# Designing a nanobody against a PucR family regulator

The target is a PucR family transcriptional regulator from Actinomadura, possibly a single domain of it: MEPGFRDALLATLETWLECEGSAARAADRLFCHRNTVLNRLRKIEQLTGRTLARPGDLVELVLALSALRLHGAADGAHAEGPPARNGDGRPSR

The starting binder is a nanobody of 122 residues: QVQLQESGGGLVQAGDSLRLSCTTSGSGSSPYIVGWFRQAPGEEREFGASITFLGFTVYADSVKGRFTISRDNAKNTVYLQMNSLKAEDTAVYYCAAPDPRKRVGGREVIYWGQGTQVTVSS

In silico complex, binder last:
């Protein structure tokens, strides 16, 4: 899966949750069509084997999203971007 | 009411880098999601990139690998780092964000900044 597509799925899940499960509101915030939101949510269900309408599954997805937040994996850097060279100025990481 | 202020535009040479900023104010906390759009002369405004509060990003194909969007939620600021600029990147760049407190008819209200000009000469 393309890393940019993974971020788009996760952005959609995050936004849909913030919009209290409204695909139309999520689409407004994501600057896309409602159908794009619905298609991405269905893709999340396919990839995870979870059903967003089931409360137990939803809780698991929320916890997974929170875990990604704690790792900073979505800190605005593309995973597939050109590797940062540790040239003469070493990044502090 | 949400106010958006773009800055950092200017005239640069092809191959140069430029960093735009979008600072939000007037609505309490950081906006949930911020998008960068651009509009070249005679063209419609097009999506460039967006970033959610948690930092998940989406890029248009035309800018992937050259532009990086990031945010500093403590400063209510979203950045667009533009590298390897080309003449076709010349445009007015706008940021946009939903109002976290205002909806009309169950739909989100989106605010736009005034725009900042980026001109890339060859």

The site is mostly helical. The binder's CDR2 loop lies against target D7, A11, E14 and L65, while CDR1 meets target E14, T15 and E18. CDR3 faces target R25, D28 and R29, next to the loop residue F31. Numbering is sequential along each chain, with no antibody scheme.

All structures and binding outcomes here are computed, not measured. Each design makes replacements in the parent sequence, meaning the best binder so far, and is compared with it.

## CDR2 and the charges of CDR3

Binder F56 rests on target D7, L10, A11 and L65, and binder E108 forms salt bridges with target R25 and R29. What does F56Y+E108Q do? It is predicted to weaken binding greatly, and no reliable pose emerges. Burying a hydroxyl among nonpolar groups could be costly, as could losing the negative charge.

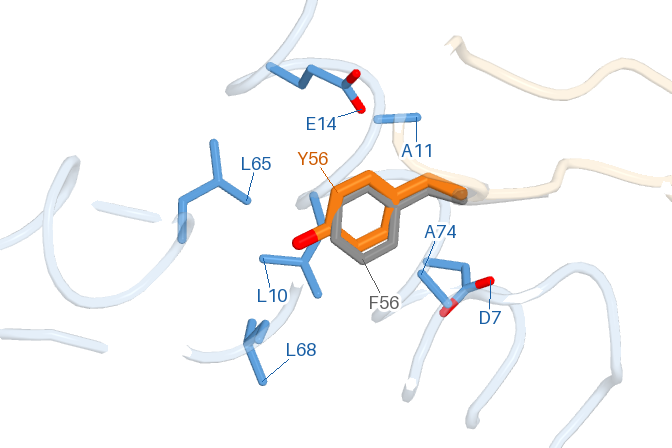
F56Y laid onto the parent's pose near target L10, A11 and L65, with the old side chain gray, the new one orange and target residues blue. Only one of the repeated predictions is pictured each time, with dashes for its possible hydrogen bonds; only those that persist from model to model count as bonds in the text.

How about L54R+R107Y? Binder L54 lies against target E14, L65 and R69, and binder R107 pairs with target D28. Binding is predicted to weaken sharply, with no convincing placement. Arginine may put a positive charge too near target R69, and tyrosine cannot keep the salt bridge.

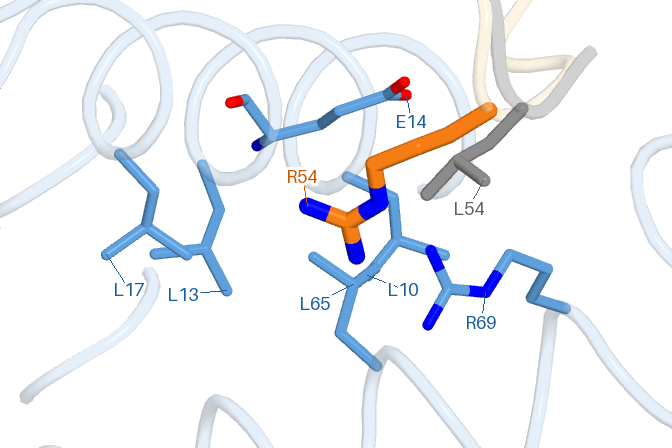
L54R overlaid on the parent's pose beside target E14, L65 and R69.

## The edge by target D7

Binder G55 grazes target D7, while binder T57 hydrogen-bonds to it through both backbone and side chain. Does G55T+T57N suit this edge? The pair is predicted to weaken binding considerably and leaves the pose uncertain. Glycine allows turns that threonine resists, and asparagine may reach D7 differently.

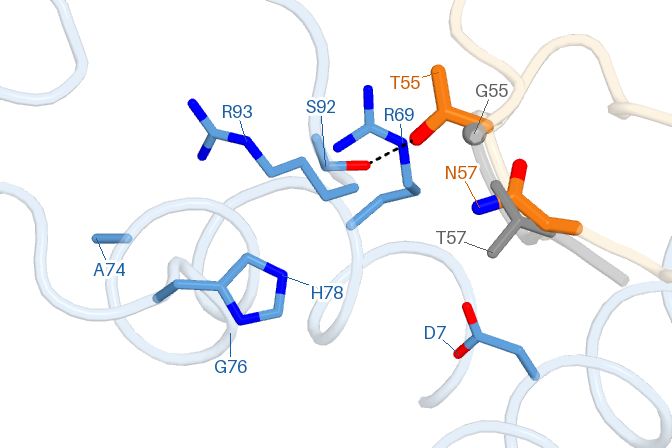
G55T+T57N with target D7, R69 and A74.

What if T57P alone replaces that hydrogen-bonding threonine? This design is predicted to weaken binding. Proline, with neither a hydroxyl nor a backbone NH, only rests against target D7. As the pose shifts, binder F56 leaves D7 and binder E108 loses its backbone hydrogen bond to target D28. These losses plausibly explain the result.

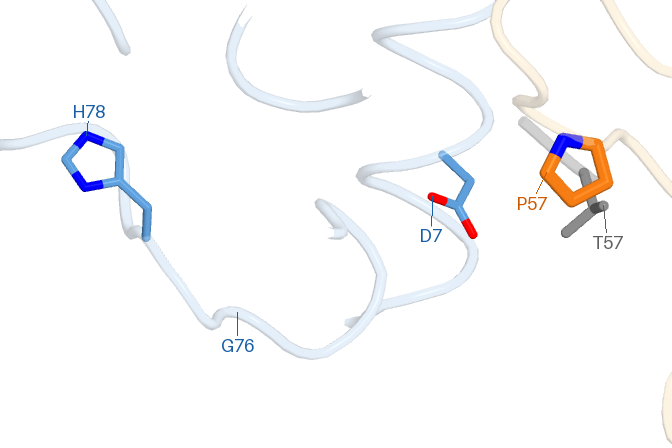
T57P beside target D7, G76 and H78.

## Nonpolar contacts and the target's arginines

Binder L54 touches target E14, L65 and R69, and binder R103 sits against the like charge of target R25. How does L54F+R103K fare? Predicted binding weakens greatly, without a dependable pose. The ring may fit less well than leucine, while lysine changes the packing but keeps the repulsion.

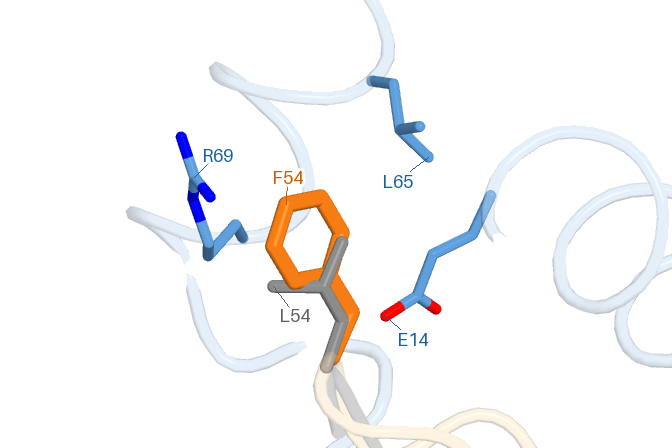
L54F superimposed on the parent's pose with target E14, L65 and R69.

Binder P98 leans on target R29, one of E108's salt-bridge partners. What follows from P98Y+E108D? A large weakening of binding is predicted, and the binder finds no clear position. Tyrosine may reshape CDR3, and aspartate may be too short to reach the target's arginines.

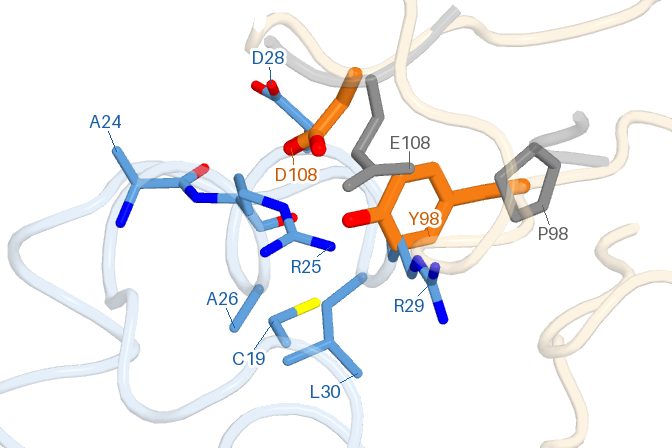
P98Y+E108D placed on the parent's pose near target R25, D28 and R29.

Does I33A+F56M help, given that binder I33 contacts target R29 and L30, and binder F56 covers target L10, A11 and L65? It is predicted to weaken binding, and the pose is unresolved. Both replacements stay nonpolar, but the surfaces may fit together less well.

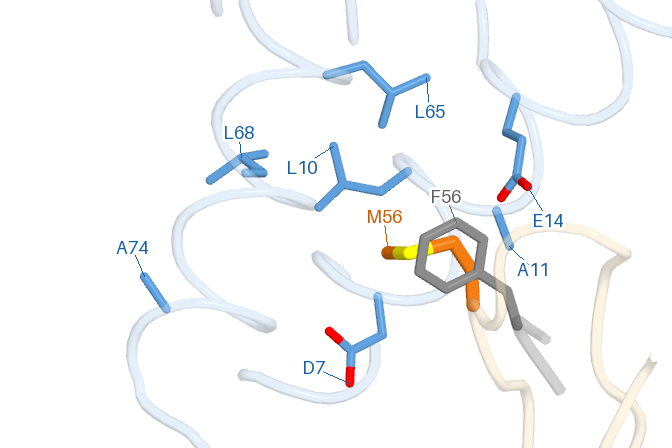
F56M among target L10, A11 and L65.

F56I+P98Y replaces the ring over target L10, A11 and L65 and the proline against target R29. What happens? Binding is predicted to weaken substantially, with no trustworthy pose. Branched isoleucine may be a poor substitute for a flat ring, though P98Y could equally be responsible.

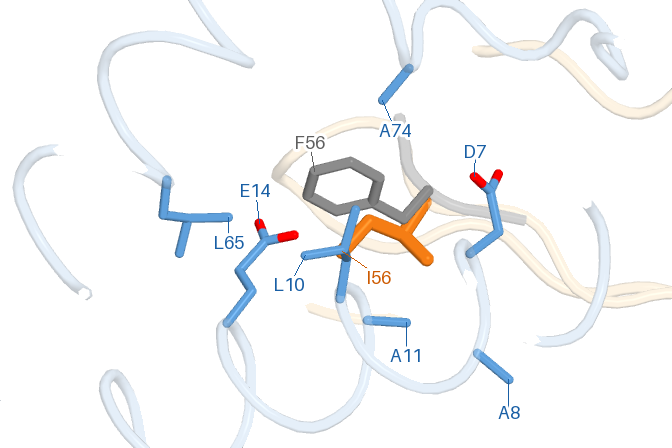
F56I laid onto the parent's pose with target L10, A11 and L65.

Binder T52 touches target A11 and hydrogen-bonds to target E14, while binder R103 adjoins target R25. Where does T52K+R103F lead? It is predicted to weaken binding markedly and yields no settled pose. Lysine complements E14 in charge but may not fit threonine's space; phenylalanine's role is unclear.

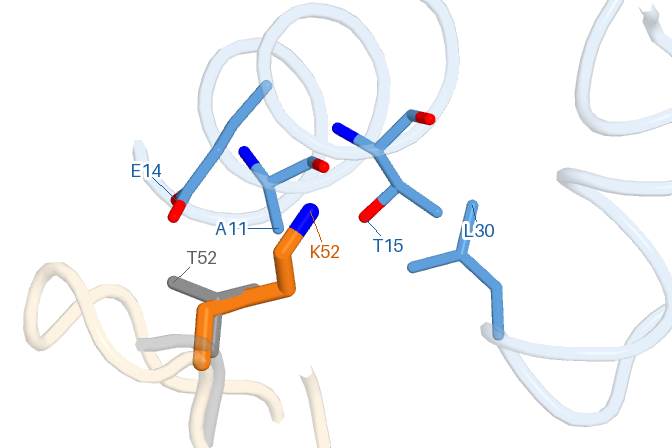
T52K overlaid on the parent's pose by target A11, E14 and T15.

What of Y59R+R107I? Binder Y59 has no consistent target contact, whereas binder R107 forms the salt bridge with target D28. The pair is predicted to weaken binding greatly, with no reliable placement. Losing the bridge is a plausible cause, but an indirect effect of Y59R remains possible.

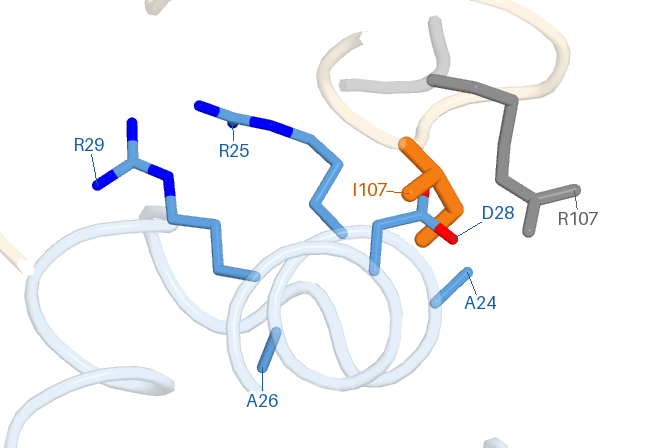
R107I set on the parent's pose near target R25, D28 and R29.

## CDR1 and the CDR2 turn

Binder G55 only brushes target D7. What does G55I do by itself? It is predicted to weaken binding, leaving the pose in doubt. So slight a contact explains little; the turn may need glycine's flexibility, which would also fit the earlier result with threonine.

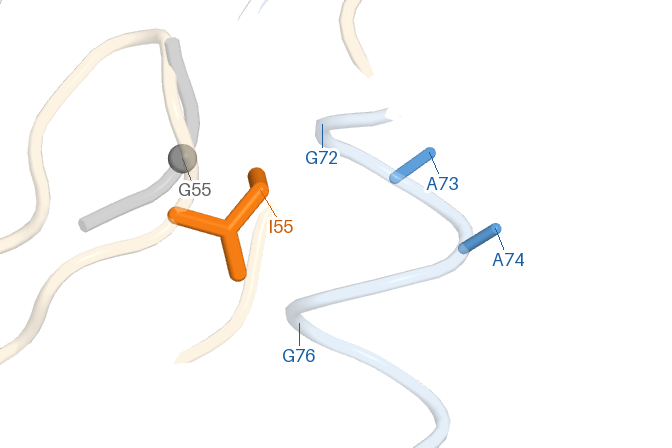
G55I near target G72, A73, A74 and G76.

Binder Y32 lies against target E14, T15 and E18 and hydrogen-bonds to the first two. How does Y32K compare? This replacement is predicted to strengthen binding, and the design becomes the parent sequence. Lysine keeps only the contact with target E18, but the pose shifts and binder F53 gains a backbone hydrogen bond to target E14. Positive charge may suit this acidic patch, although K32 forms no modelled salt bridge.

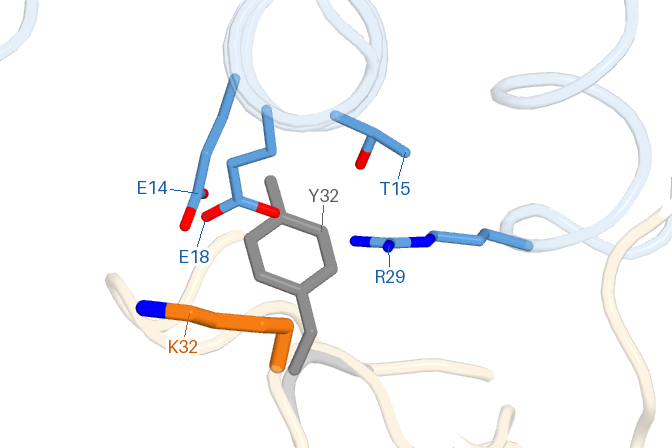
Y32K with target E14, T15, E18 and R29.

Binder G35 skims target F31, and binder T57 still hydrogen-bonds to target D7. What comes of G35F+T57S? Predicted binding weakens sharply, and no firm pose appears. Serine keeps a hydroxyl, so crowding by the new ring is the more tempting explanation, though neither replacement is tested alone.

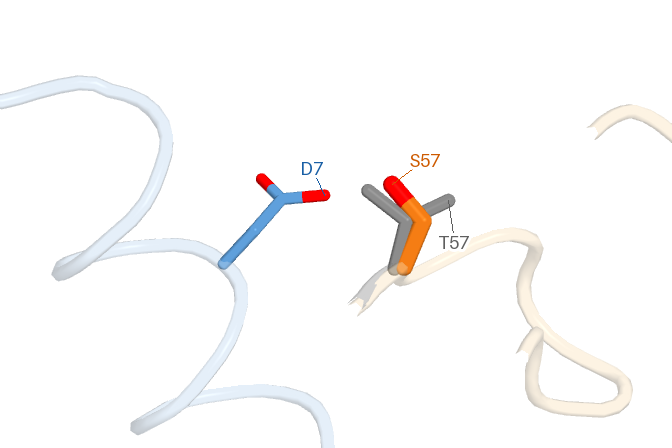
T57S laid onto the parent's pose beside target D7.

Binder F53 meets target E14 through its backbone, and binder T57 holds target D7. What is the effect of F53R+T57P? Together they are predicted to strengthen binding, and both enter the parent sequence. R53 keeps the backbone bond and adds a salt bridge to target E18, despite approaching target R69. P57 rests on D7, and in the shifted pose binder E108 loses its bridge to target R25. Because T57P alone was unfavorable in an earlier parent, arginine is the likelier source of the gain, though it is not isolated.

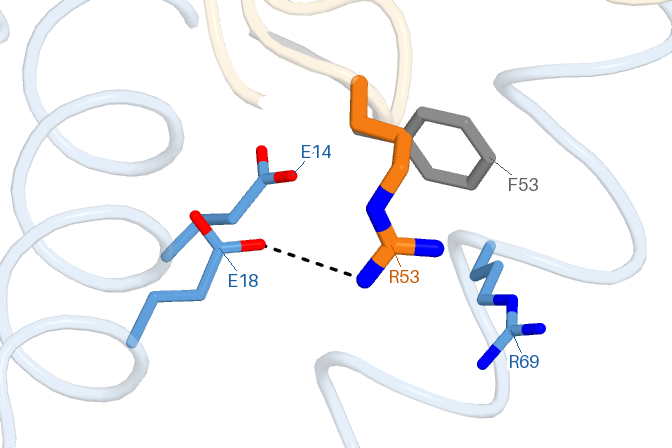
F53R with target E14, E18 and R69, the old binder laid onto the new pose.

Now consider R53L+P57S, which replaces the arginine paired with target E18 and the proline against target D7. Which way does it go? Binding is predicted to weaken. Serine restores hydrogen bonds to D7, but leucine scarcely reaches target E14, and the shifted pose separates binder S50 from target F31. The E14 and E18 interactions may matter more than those regained at D7.

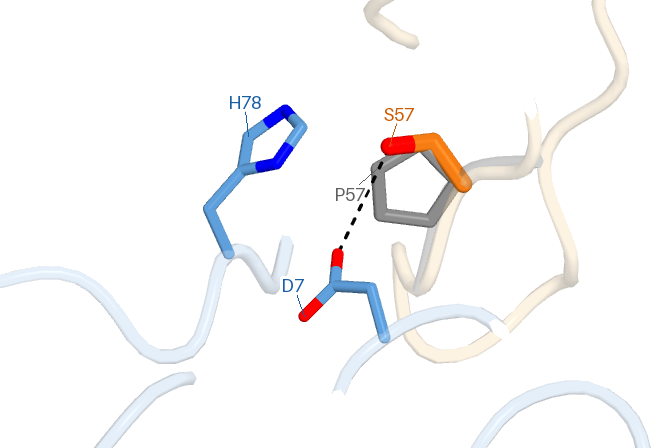
P57S next to target D7 and H78.

## Around target A11 and F31

Binder F56 covers target L10, A11 and L65, while binder I110 now only grazes target F31. How does F56R+I110V perform? It is predicted to weaken binding greatly, with no credible pose. A charge on that nonpolar patch seems more disruptive than shortening a marginal contact, although the two effects cannot be separated.

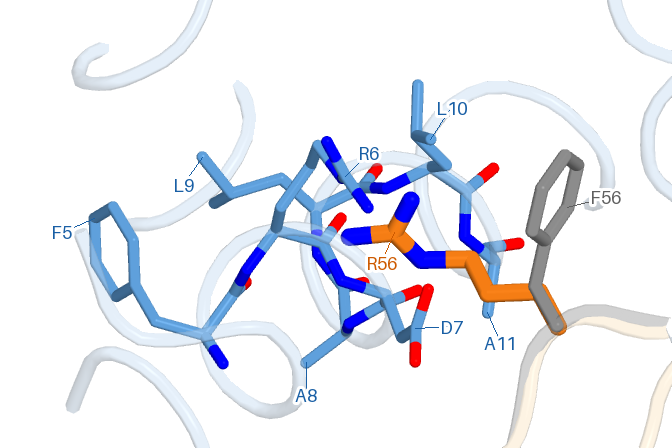
F56R superimposed on the parent's pose near target D7, L10 and A11.

And P57Y, in place of the proline resting on target D7? This single replacement is predicted to weaken binding substantially and gives no dependable pose. Tyrosine may be too bulky here, or the loop may now rely on proline's rigidity.

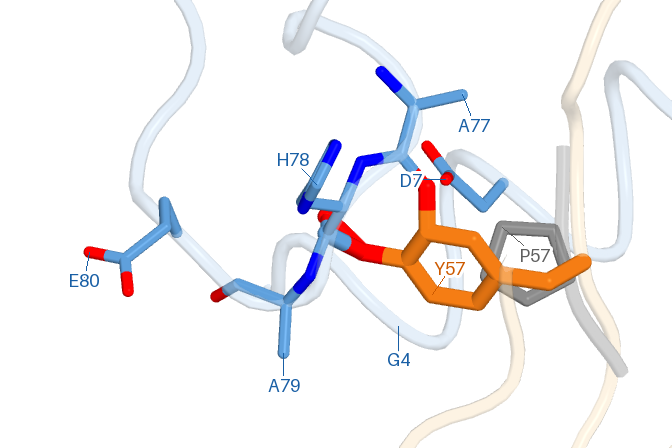
P57Y with target G4, D7 and H78.

Binder I33 contacts target R29 and L30, and binder V58 touches target A8. What does I33T+V58I bring? The pair is predicted to strengthen binding and is carried forward. T33 barely meets the target, while I58 spans target A8 and A11. The pose shifts, bringing binder A96 and I110 against target F31 and easing binder R53 away from target R69. Either the smaller residue at 33 or the longer one at 58 could promote this fit.

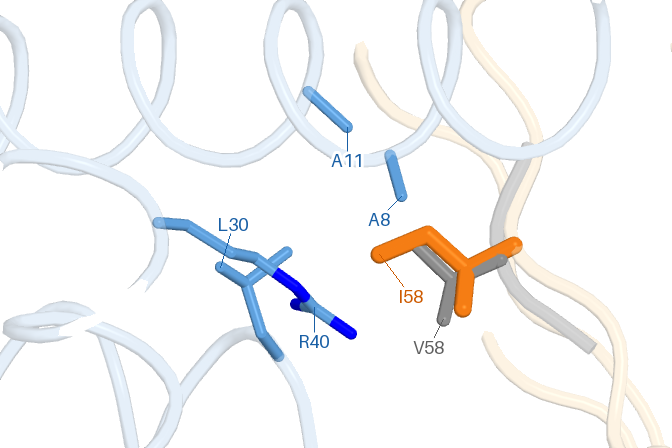
V58I with target A8, A11, L30 and R40.

## The resulting interface

The best design overall carries Y32K+I33T+F53R+T57P+V58I. It is predicted to bind far more strongly than the starting nanobody, with moderate confidence in the modelled interface.

Its sequence is: QVQLQESGGGLVQAGDSLRLSCTTSGSGSSPKTVGWFRQAPGEEREFGASITRLGFPIYADSVKGRFTISRDNAKNTVYLQMNSLKAEDTAVYYCAAPDPRKRVGGREVIYWGQGTQVTVSS

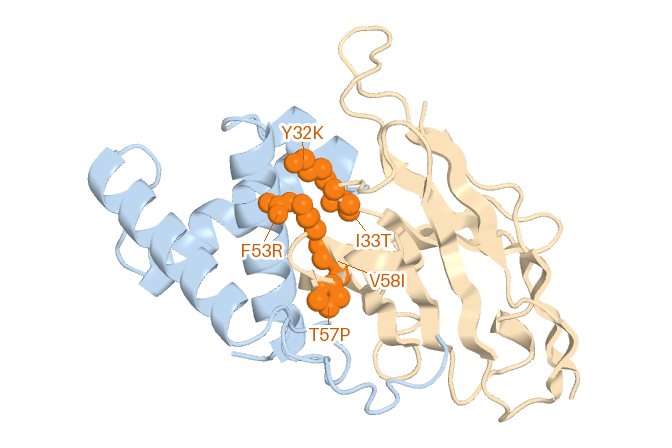
The final complex, with the target pale blue, the binder pale orange and side chains that differ from the start as orange spheres.

The predictions favor positive side chains at binder 32 and 53, facing target E18, with binder T52 and the backbone at 53 and 54 hydrogen-bonding to target E14. They favor nonpolar cover nearby: binder L54 against target L65, F56 over target L10, A11 and L65, and I58 across target A8 and A11. Target F31 is cradled by binder F37, F47, S50, A96, P98 and I110. In CDR3, the favored designs keep binder R107 paired with target D28 and binder E108 with target R29.

The clearest things to avoid are a branched side chain at binder 55 and a large ring at 57, where proline's value depends on context. The predictions also discourage replacing binder L54, F56 or the CDR3 salt-bridge residues, and putting bulk at 35, 52 or 98, though that evidence comes only from paired replacements.